The target was a LysR family transcriptional regulator from Pseudomonadota.

Target sequence: MTKSPPERPLGLQLRVLLPDPPGGPPAMGPGKAELLEGIRDTGSIAAAGRRMGMSYKRAWFLVEAMNGTFRGALVEASKGGTGGGRAALTPLGATILAAYRRLEQLAAEAGAAELAVMREALAPEREGQPADATQTSQPKPAAS

Starting binder: DDYTYRIRFRPMEDEDESKKEGMVLVERVTENSTTIIEAFFVDYTVDGGTLTLKITEKLSEDDVAELQRQ

Here is the predicted structure of the unmutated complex.
Amino acid sequence: MTKSPPERPLGLQLRVLLPDPPGGPPAMGPGKAELLEGIRDTGSIAAAGRRMGMSYKRAWFLVEAMNGTFRGALVEASKGGTGGGRAALTPLGATILAAYRRLEQLAAEAGAAELAVMREALAPEREGQPADATQTSQPKPAAS
Amino acid sequence: DDYTYRIRFRPMEDEDESKKEGMVLVERVTENSTTIIEAFFVDYTVDGGTLTLKITEKLSEDDVAELQRQ
Repeated sequence: MTKSPPERPLGLQLRVLLPDPPGGPPAMGPGKAELLEGIRDTGSIAAAGRRMGMSYKRAWFLVEAMNGTFRGALVEASKGGTGGGRAALTPLGATILAAYRRLEQLAAEAGAAELAVMREALAPEREGQPADATQTSQPKPAAS
Repeated sequence: DDYTYRIRFRPMEDEDESKKEGMVLVERVTENSTTIIEAFFVDYTVDGGTLTLKITEKLSEDDVAELQRQ
């Protein structure tokens, strides 16, 4: 084993929760934020979903959920003919997305020392060479 | 004790008119509340005033909870 491996990146994801009921689905989180960004960038709920490997039905559901969570819609869509409709963030949607991404930045900045502690304590990555090996023949159980 | 069940259909207002998809909610309605019991994604057709629905997926408990929160 080498001494100390190079630092592995740790990621931080946040979920902004509603207080009631506790433990319910988040008001905002990484998946919803990515969907909003996709809609902003492509003008289409379907295209945004495809970018993140999400079916149209699932993307539509998340849009409906977000539009019902806050005091106003985050996404507005206009009907189109055969060439397709358009979707865009509302001013509230853009504001909420920006606030969420800024919150992620602030958390990562404020917690940098704590993340460094956790990073330093990570187990070394296992070299999963099938062994002819010999020695450490017990693979680590996969985490679920 | 005093409740009825209600079926509500919500078509997706689609970007692609050729795809007819929607959601069906099964609700338990009392004088004071409406509770979403189950929800489904569906494909639908409308032919001469007849609406036909085909369930394509049952939504999870977490999905239902999110709908109920609204």

Every structure and binding outcome described here was predicted by computation rather than measured.

The first candidate was M23R/Q70H. The binder's Met23 lay against target Trp60 and Phe61, while its terminal Gln70 touched target Gly68 and hydrogen-bonded to the Ala65 backbone. Predicted binding worsened sharply, and no reliable pose emerged. A charge may have been unwelcome on that aromatic patch, though the swaps could not be separated.

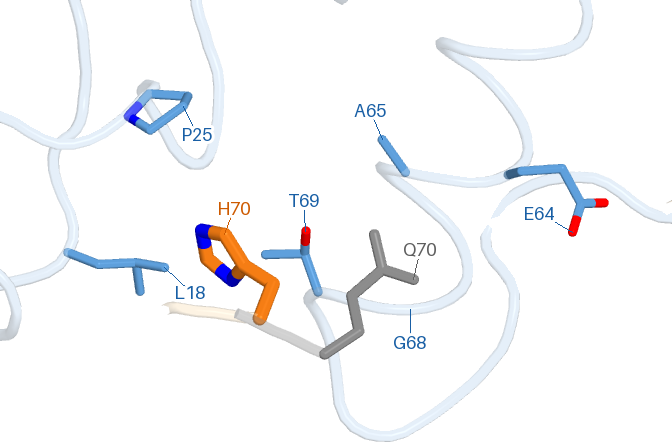
Q70H overlaid on the earlier pose near target Ala65 and Gly68, with the old side chain gray, the new one orange and target residues blue. Each close-up shows one of several predicted models, with close polar atoms joined by dashes; the description keeps to bonds found in a majority of the models.

In E57I/R69Y, the binder gave up Glu57, salt-bridged to target Arg58, and Arg69, which rested on target Leu18 and Pro25 close to Lys32. The modelled interaction suffered. The placement was uncertain, but losing the salt bridge was one plausible cost.

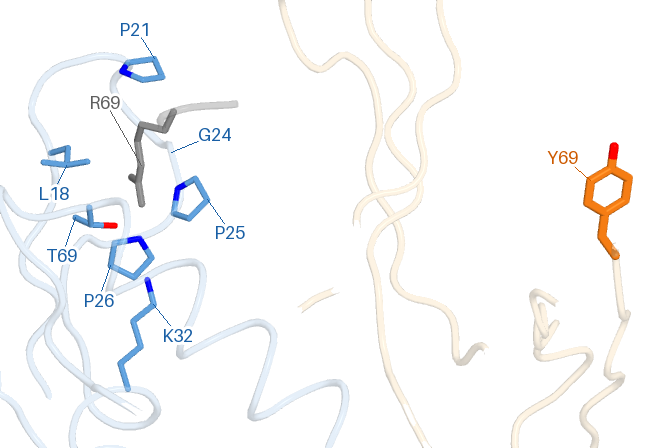
R69Y overlaid on the earlier pose near target Leu18, Pro25 and Lys32.

E66P/R69E changed that same arginine along with Glu66, which paired with target Lys32 and touched Pro25 and Ala65. What followed was a large predicted impairment, with no dependable pose. Proline probably disturbed the binder's helix as well as removing a charge pair.

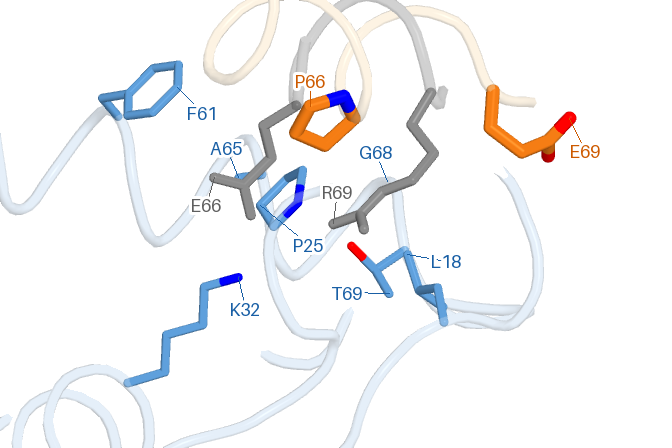
E66P/R69E near target Pro25, Lys32 and Ala65.

Next came E21A/F41P. Binder Glu21 formed a salt bridge with target Lys57, and Phe41 leaned on target Lys57, Arg58 and Phe61. Computed binding fell steeply, and the binder found no settled position. Proline lacks the amide hydrogen used in strand pairing, so the sheet itself may have suffered.

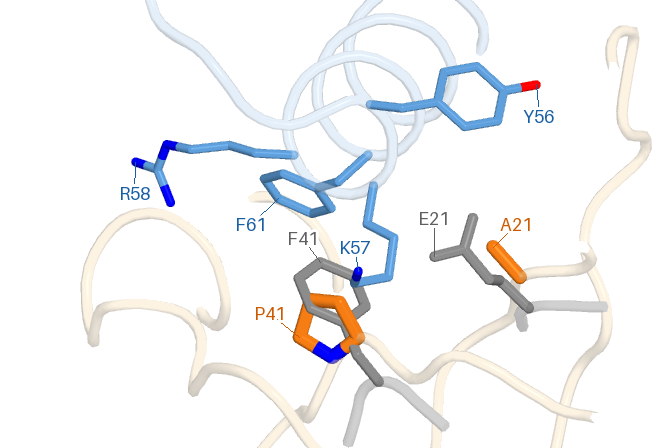
E21A/F41P near target Lys57, Arg58 and Phe61.

F41I/E57L put aliphatic side chains in place of that phenylalanine and the glutamate facing target Arg58. The predicted interaction was much poorer. No pose could be trusted, but hydrophobicity alone seemed an inadequate substitute for a ring and a charge.

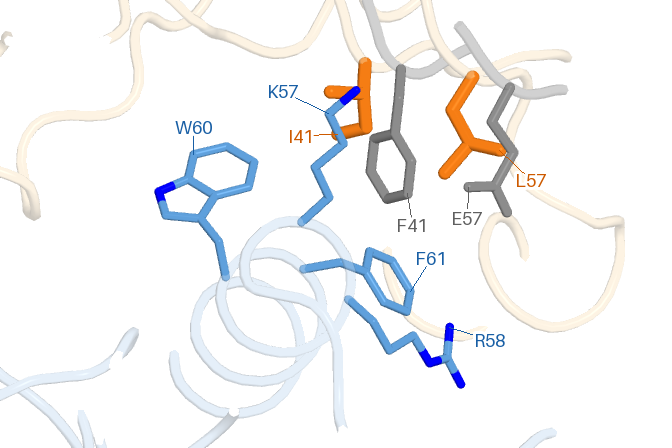
F41I/E57L near target Lys57, Arg58 and Phe61.

The binder was then changed by L59K/L67K, at leucines that both touched target Phe61. There was little net effect on predicted binding, and the starting design remained the current lead. In a shifted pose, Lys59 made no lasting contact, while Lys67 lay along target Arg58 and Phe61. New salt bridges, from binder Arg8 to target Glu64 and binder Glu15 to target Arg50, may have offset the losses.

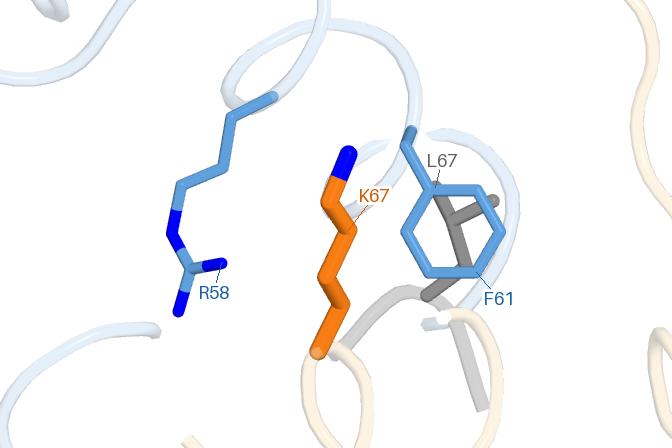
L67K near target Arg58 and Phe61, with the old binder overlaid on the new pose.

E13P/R69N replaced a loop glutamate paired with target Lys79 and the arginine on target Leu18 and Pro25. Predicted binding improved, and this became the current lead. Pro13 settled against target Trp60 and Ala77, its backbone hydrogen-bonding to Tyr56, while Asn69 only grazed target Gly68 and Thr69. Proline plausibly stiffened the loop and supplied nonpolar surface, and removing the arginine may have eased repulsion from target Lys32.

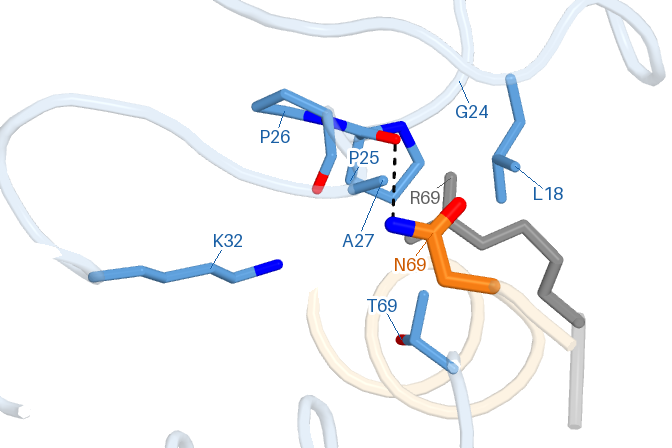
R69N near target Leu18, Pro25, Lys32 and Thr69.

In R10W/Q70T, the outgoing Arg10 touched target Trp60 and paired with Glu64, while Gln70 now just brushed target Gly68 and Thr69. The modelled interaction weakened. Trp10 still reached both of the arginine's partners, and Thr70 touched Gly68. A bulky ring unable to pair with Glu64 was perhaps a poor trade.

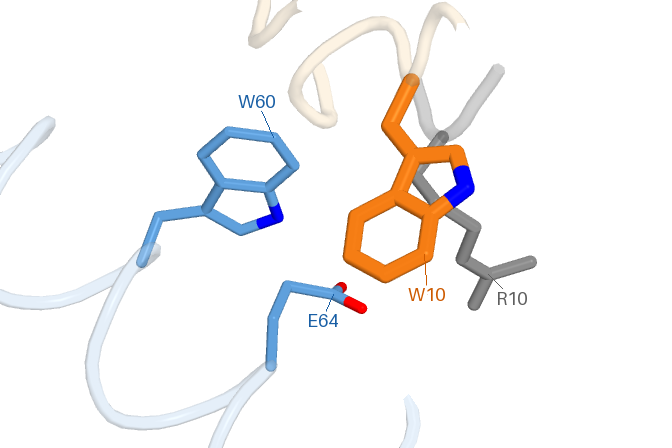
R10W near target Trp60 and Glu64.

L59M/N69R altered the leucine on target Phe61 and reverted the lightly engaged Asn69. The result was a predicted impairment. Met59 kept the Phe61 contact and Arg69 regained target Leu18 and Pro25, but the pose moved, parting binder Met12 from target Tyr56 and binder Pro13 from target Ala77. Recovering the old contacts apparently came at the loop's expense.

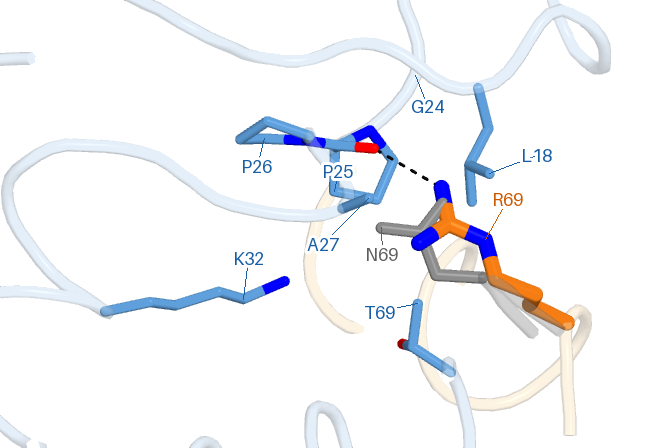
N69R near target Leu18, Pro25 and Lys32.

Then came M23I/F41I. In the current lead, Met23 touched target Trp60 and Glu64, and Phe41 spanned target Lys57, Trp60 and Phe61. Computed binding declined, leaving no credible pose. Isoleucine suits strands but may have lacked the reach needed here.

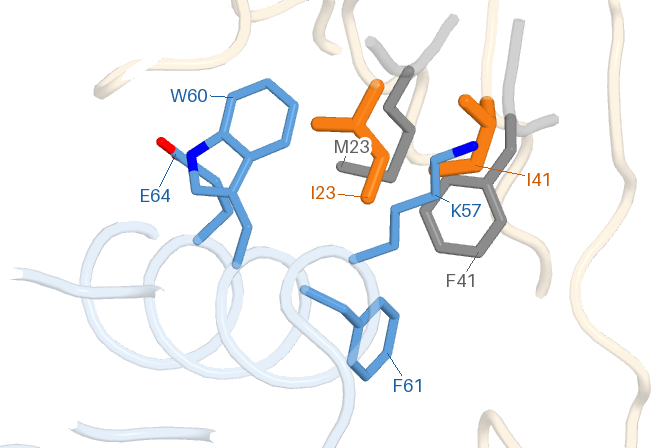
M23I/F41I near target Lys57, Trp60, Phe61 and Glu64.

M12R/E21S exchanged the methionine on target Tyr56 and Trp60 and the glutamate paired with target Lys57. The predicted interaction suffered, and its geometry was unresolved. Adding a positive charge while removing a negative one near Lys57 was a likely cause.

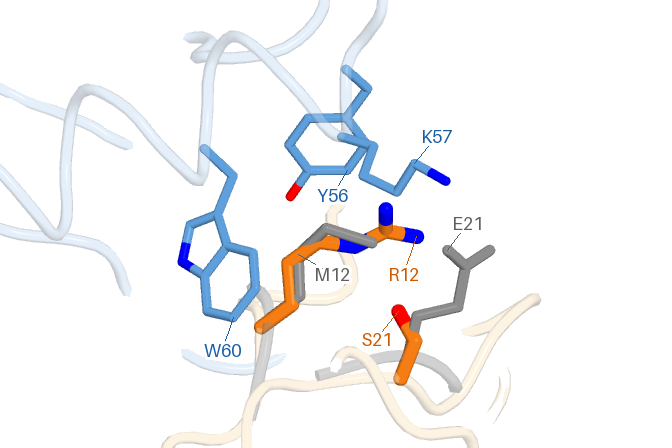
M12R/E21S near target Tyr56, Lys57 and Trp60.

M23R/L67I combined a change at the methionine beside target Trp60 with one at the helical leucine touching target Phe61 and Ala65. A large predicted loss followed, with no convincing pose. This repeat with a different partner strengthened the suspicion against arginine at 23.

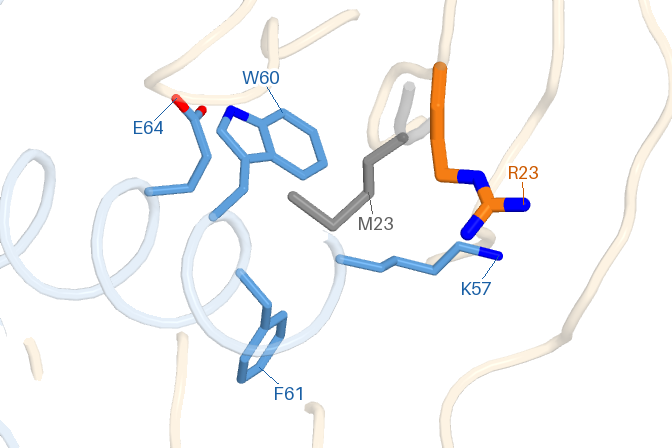
M23R overlaid on the earlier pose near target Trp60, Phe61 and Glu64.

F41Y/D63F added a hydroxyl to the ring beside target Trp60 and Phe61 and replaced an aspartate salt-bridged to target Arg58. Modelled binding worsened. Tyr41 hydrogen-bonded to the target's Lys57 backbone but left the aromatics, and Phe63 lay on Arg58 without a complementary charge. Those exchanges, and the accompanying shift in pose, probably cost more than they returned.

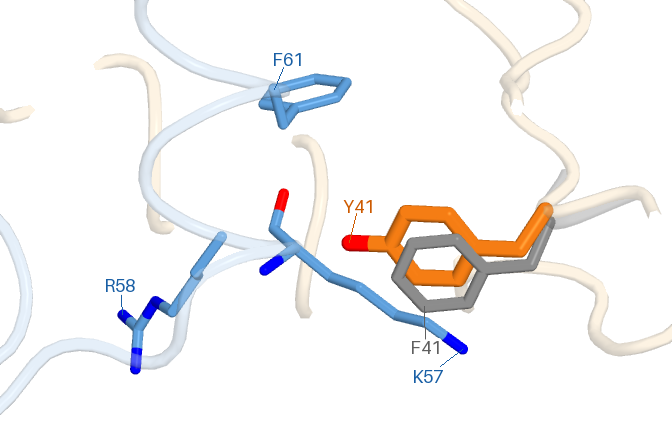
F41Y near target Lys57, Arg58 and Phe61, with the old binder overlaid on the new pose.

D16V/Q70L involved a loop aspartate with no consistent target contact and the terminal glutamine skimming target Gly68 and Thr69. The predicted interaction benefited greatly, making this the current lead. Val16 remained unengaged, but Leu70 tucked against target Gly31 and Leu62, with a main-chain hydrogen bond to Gly31. The binder repositioned, bringing its Leu25 and Ile36 onto target Phe61. A hydrophobic terminal anchor was the likeliest explanation, although Val16 could have acted indirectly.

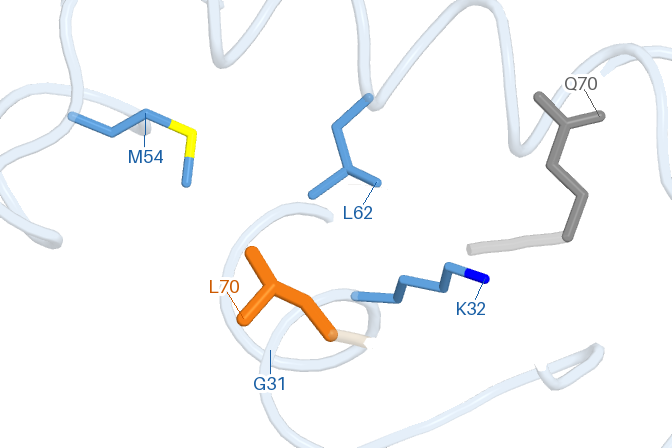
Q70L near target Gly31 and Leu62, with the old binder overlaid on the new pose.

E15Q/A39Y changed a glutamate hydrogen-bonded to target Ser44 and the Ile45 and Ala46 backbone, plus an alanine against target Phe61. What followed was a severe predicted impairment. Gln15 kept only glancing contacts. Tyr39 touched Phe61, but binder Met23 and Leu25 no longer did, suggesting that the larger ring crowded them out.

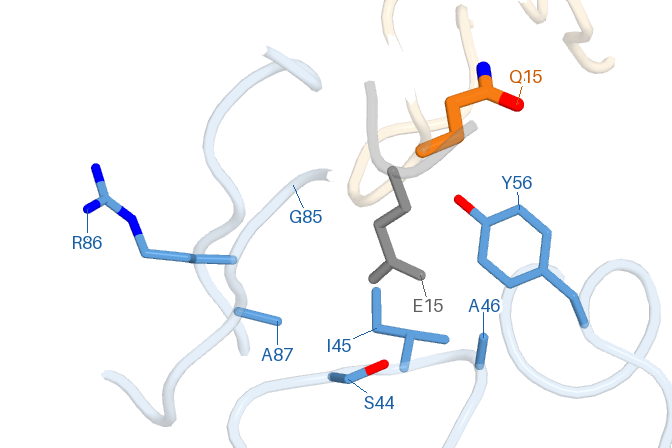
E15Q near target Ser44, Ile45, Ala46 and Gly85.

I7L/R10S paired a swap at an isoleucine without regular target contact with removal of the arginine bridging to target Glu64. Computed binding dropped heavily. With no reliable pose, contacts could not identify the cause.

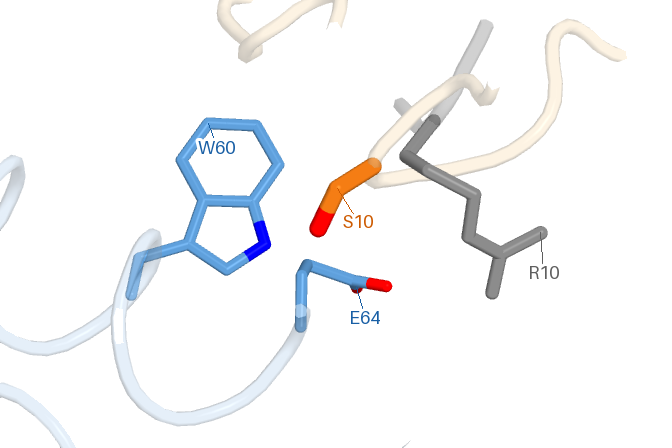
R10S overlaid on the earlier pose near target Trp60 and Glu64.

R10S/D14E removed the same arginine and lengthened an aspartate that scarcely reached target Gly80. The predicted interaction was essentially unaffected, and the current lead stood. Ser10 hydrogen-bonded to target Glu64 and binder Arg8 took over the salt bridge, perhaps compensating as binder Met12 and Pro13 left target Trp60. Glu14 made no persistent contact. Serine was thus tolerable here, casting suspicion on I7L in the preceding candidate.

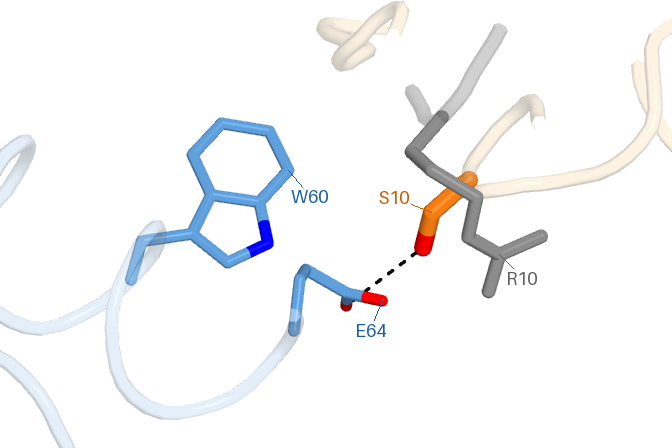
R10S near target Trp60 and Glu64.

E15Q/I36V neutralized the glutamate held by target Ser44, Ile45 and Ala46 and trimmed the isoleucine on target Phe61 and Ala65. The outcome was a predicted enhancement, and the current lead took both swaps. Gln15 merely brushed target Gly85, whereas Val36 kept its partners, and binder Arg8 and Leu25 gained contact with target Glu64. The smaller valine may have let the sheet sit closer. Glu15 appeared dispensable, pointing to A39Y as the earlier problem.

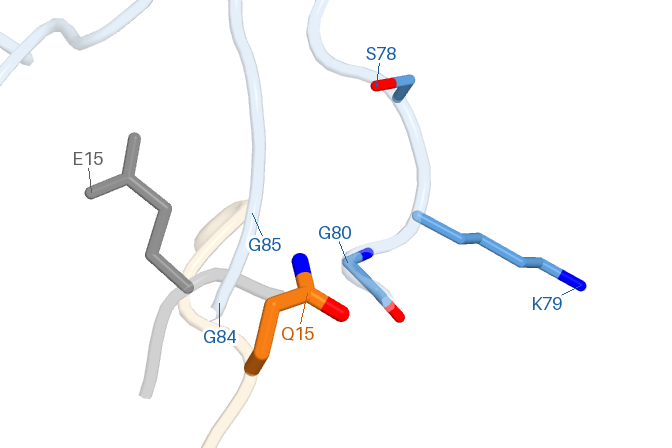
E15Q near target Lys79, Gly80 and Gly85, with the old binder overlaid on the new pose.

In S33Q/F41L, the outgoing Ser33 touched target Leu18 and hydrogen-bonded to Asp20, while Phe41 rested on target Lys57 and Trp60. Predicted binding worsened sharply. Gln33 reached target Pro21 and the Pro25 backbone, but both it and binder Thr30 were left without Asp20, and Leu41 missed Trp60. Either loss could have been responsible.

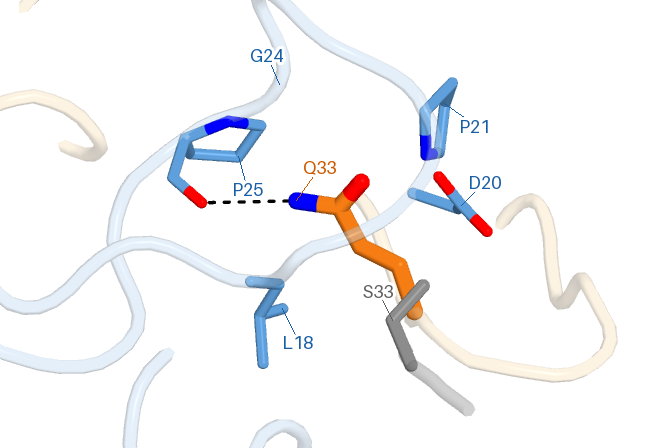
S33Q near target Leu18, Asp20, Pro21 and Pro25.

The best design therefore carried E13P/E15Q/D16V/I36V/R69N/Q70L, with a confidently modelled interface and far better predicted binding than the start.

Final binder: DDYTYRIRFRPMPDQVESKKEGMVLVERVTENSTTVIEAFFVDYTVDGGTLTLKITEKLSEDDVAELQNL

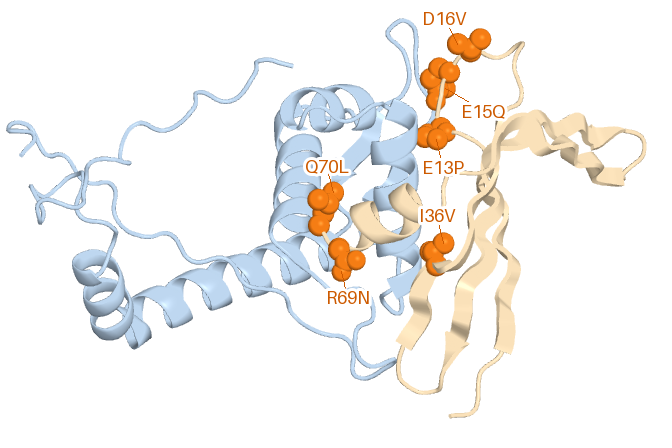
The whole final complex, with the target pale blue, the binder pale orange and side chains differing from the start as orange spheres.

Overall, the predictions favored nonpolar cover for the target's Tyr56, Trp60 and Phe61. Binder Met12, Pro13, Met23 and Phe41 gathered around Trp60, while Leu25, Val36, Ala39, Leu59, Val64 and Leu67 met Phe61, with small side chains apparently preferred at 36 and 39. A terminal leucine at 70 suited target Gly31 and Leu62.

Around that core, the models favored complementary polar groups: binder Arg8 and Arg10 at target Glu64, binder Glu57 and Asp63 at target Lys57 and Arg58, and short hydroxyl side chains at binder 30 and 33 for target Asp20. With the caveat that swaps always came in pairs, the predictions argued against replacing Met23 or Phe41, adding bulk at 39, putting proline in the binder's strands or helix, and trading the acids at 57 and 63 for hydrophobic residues.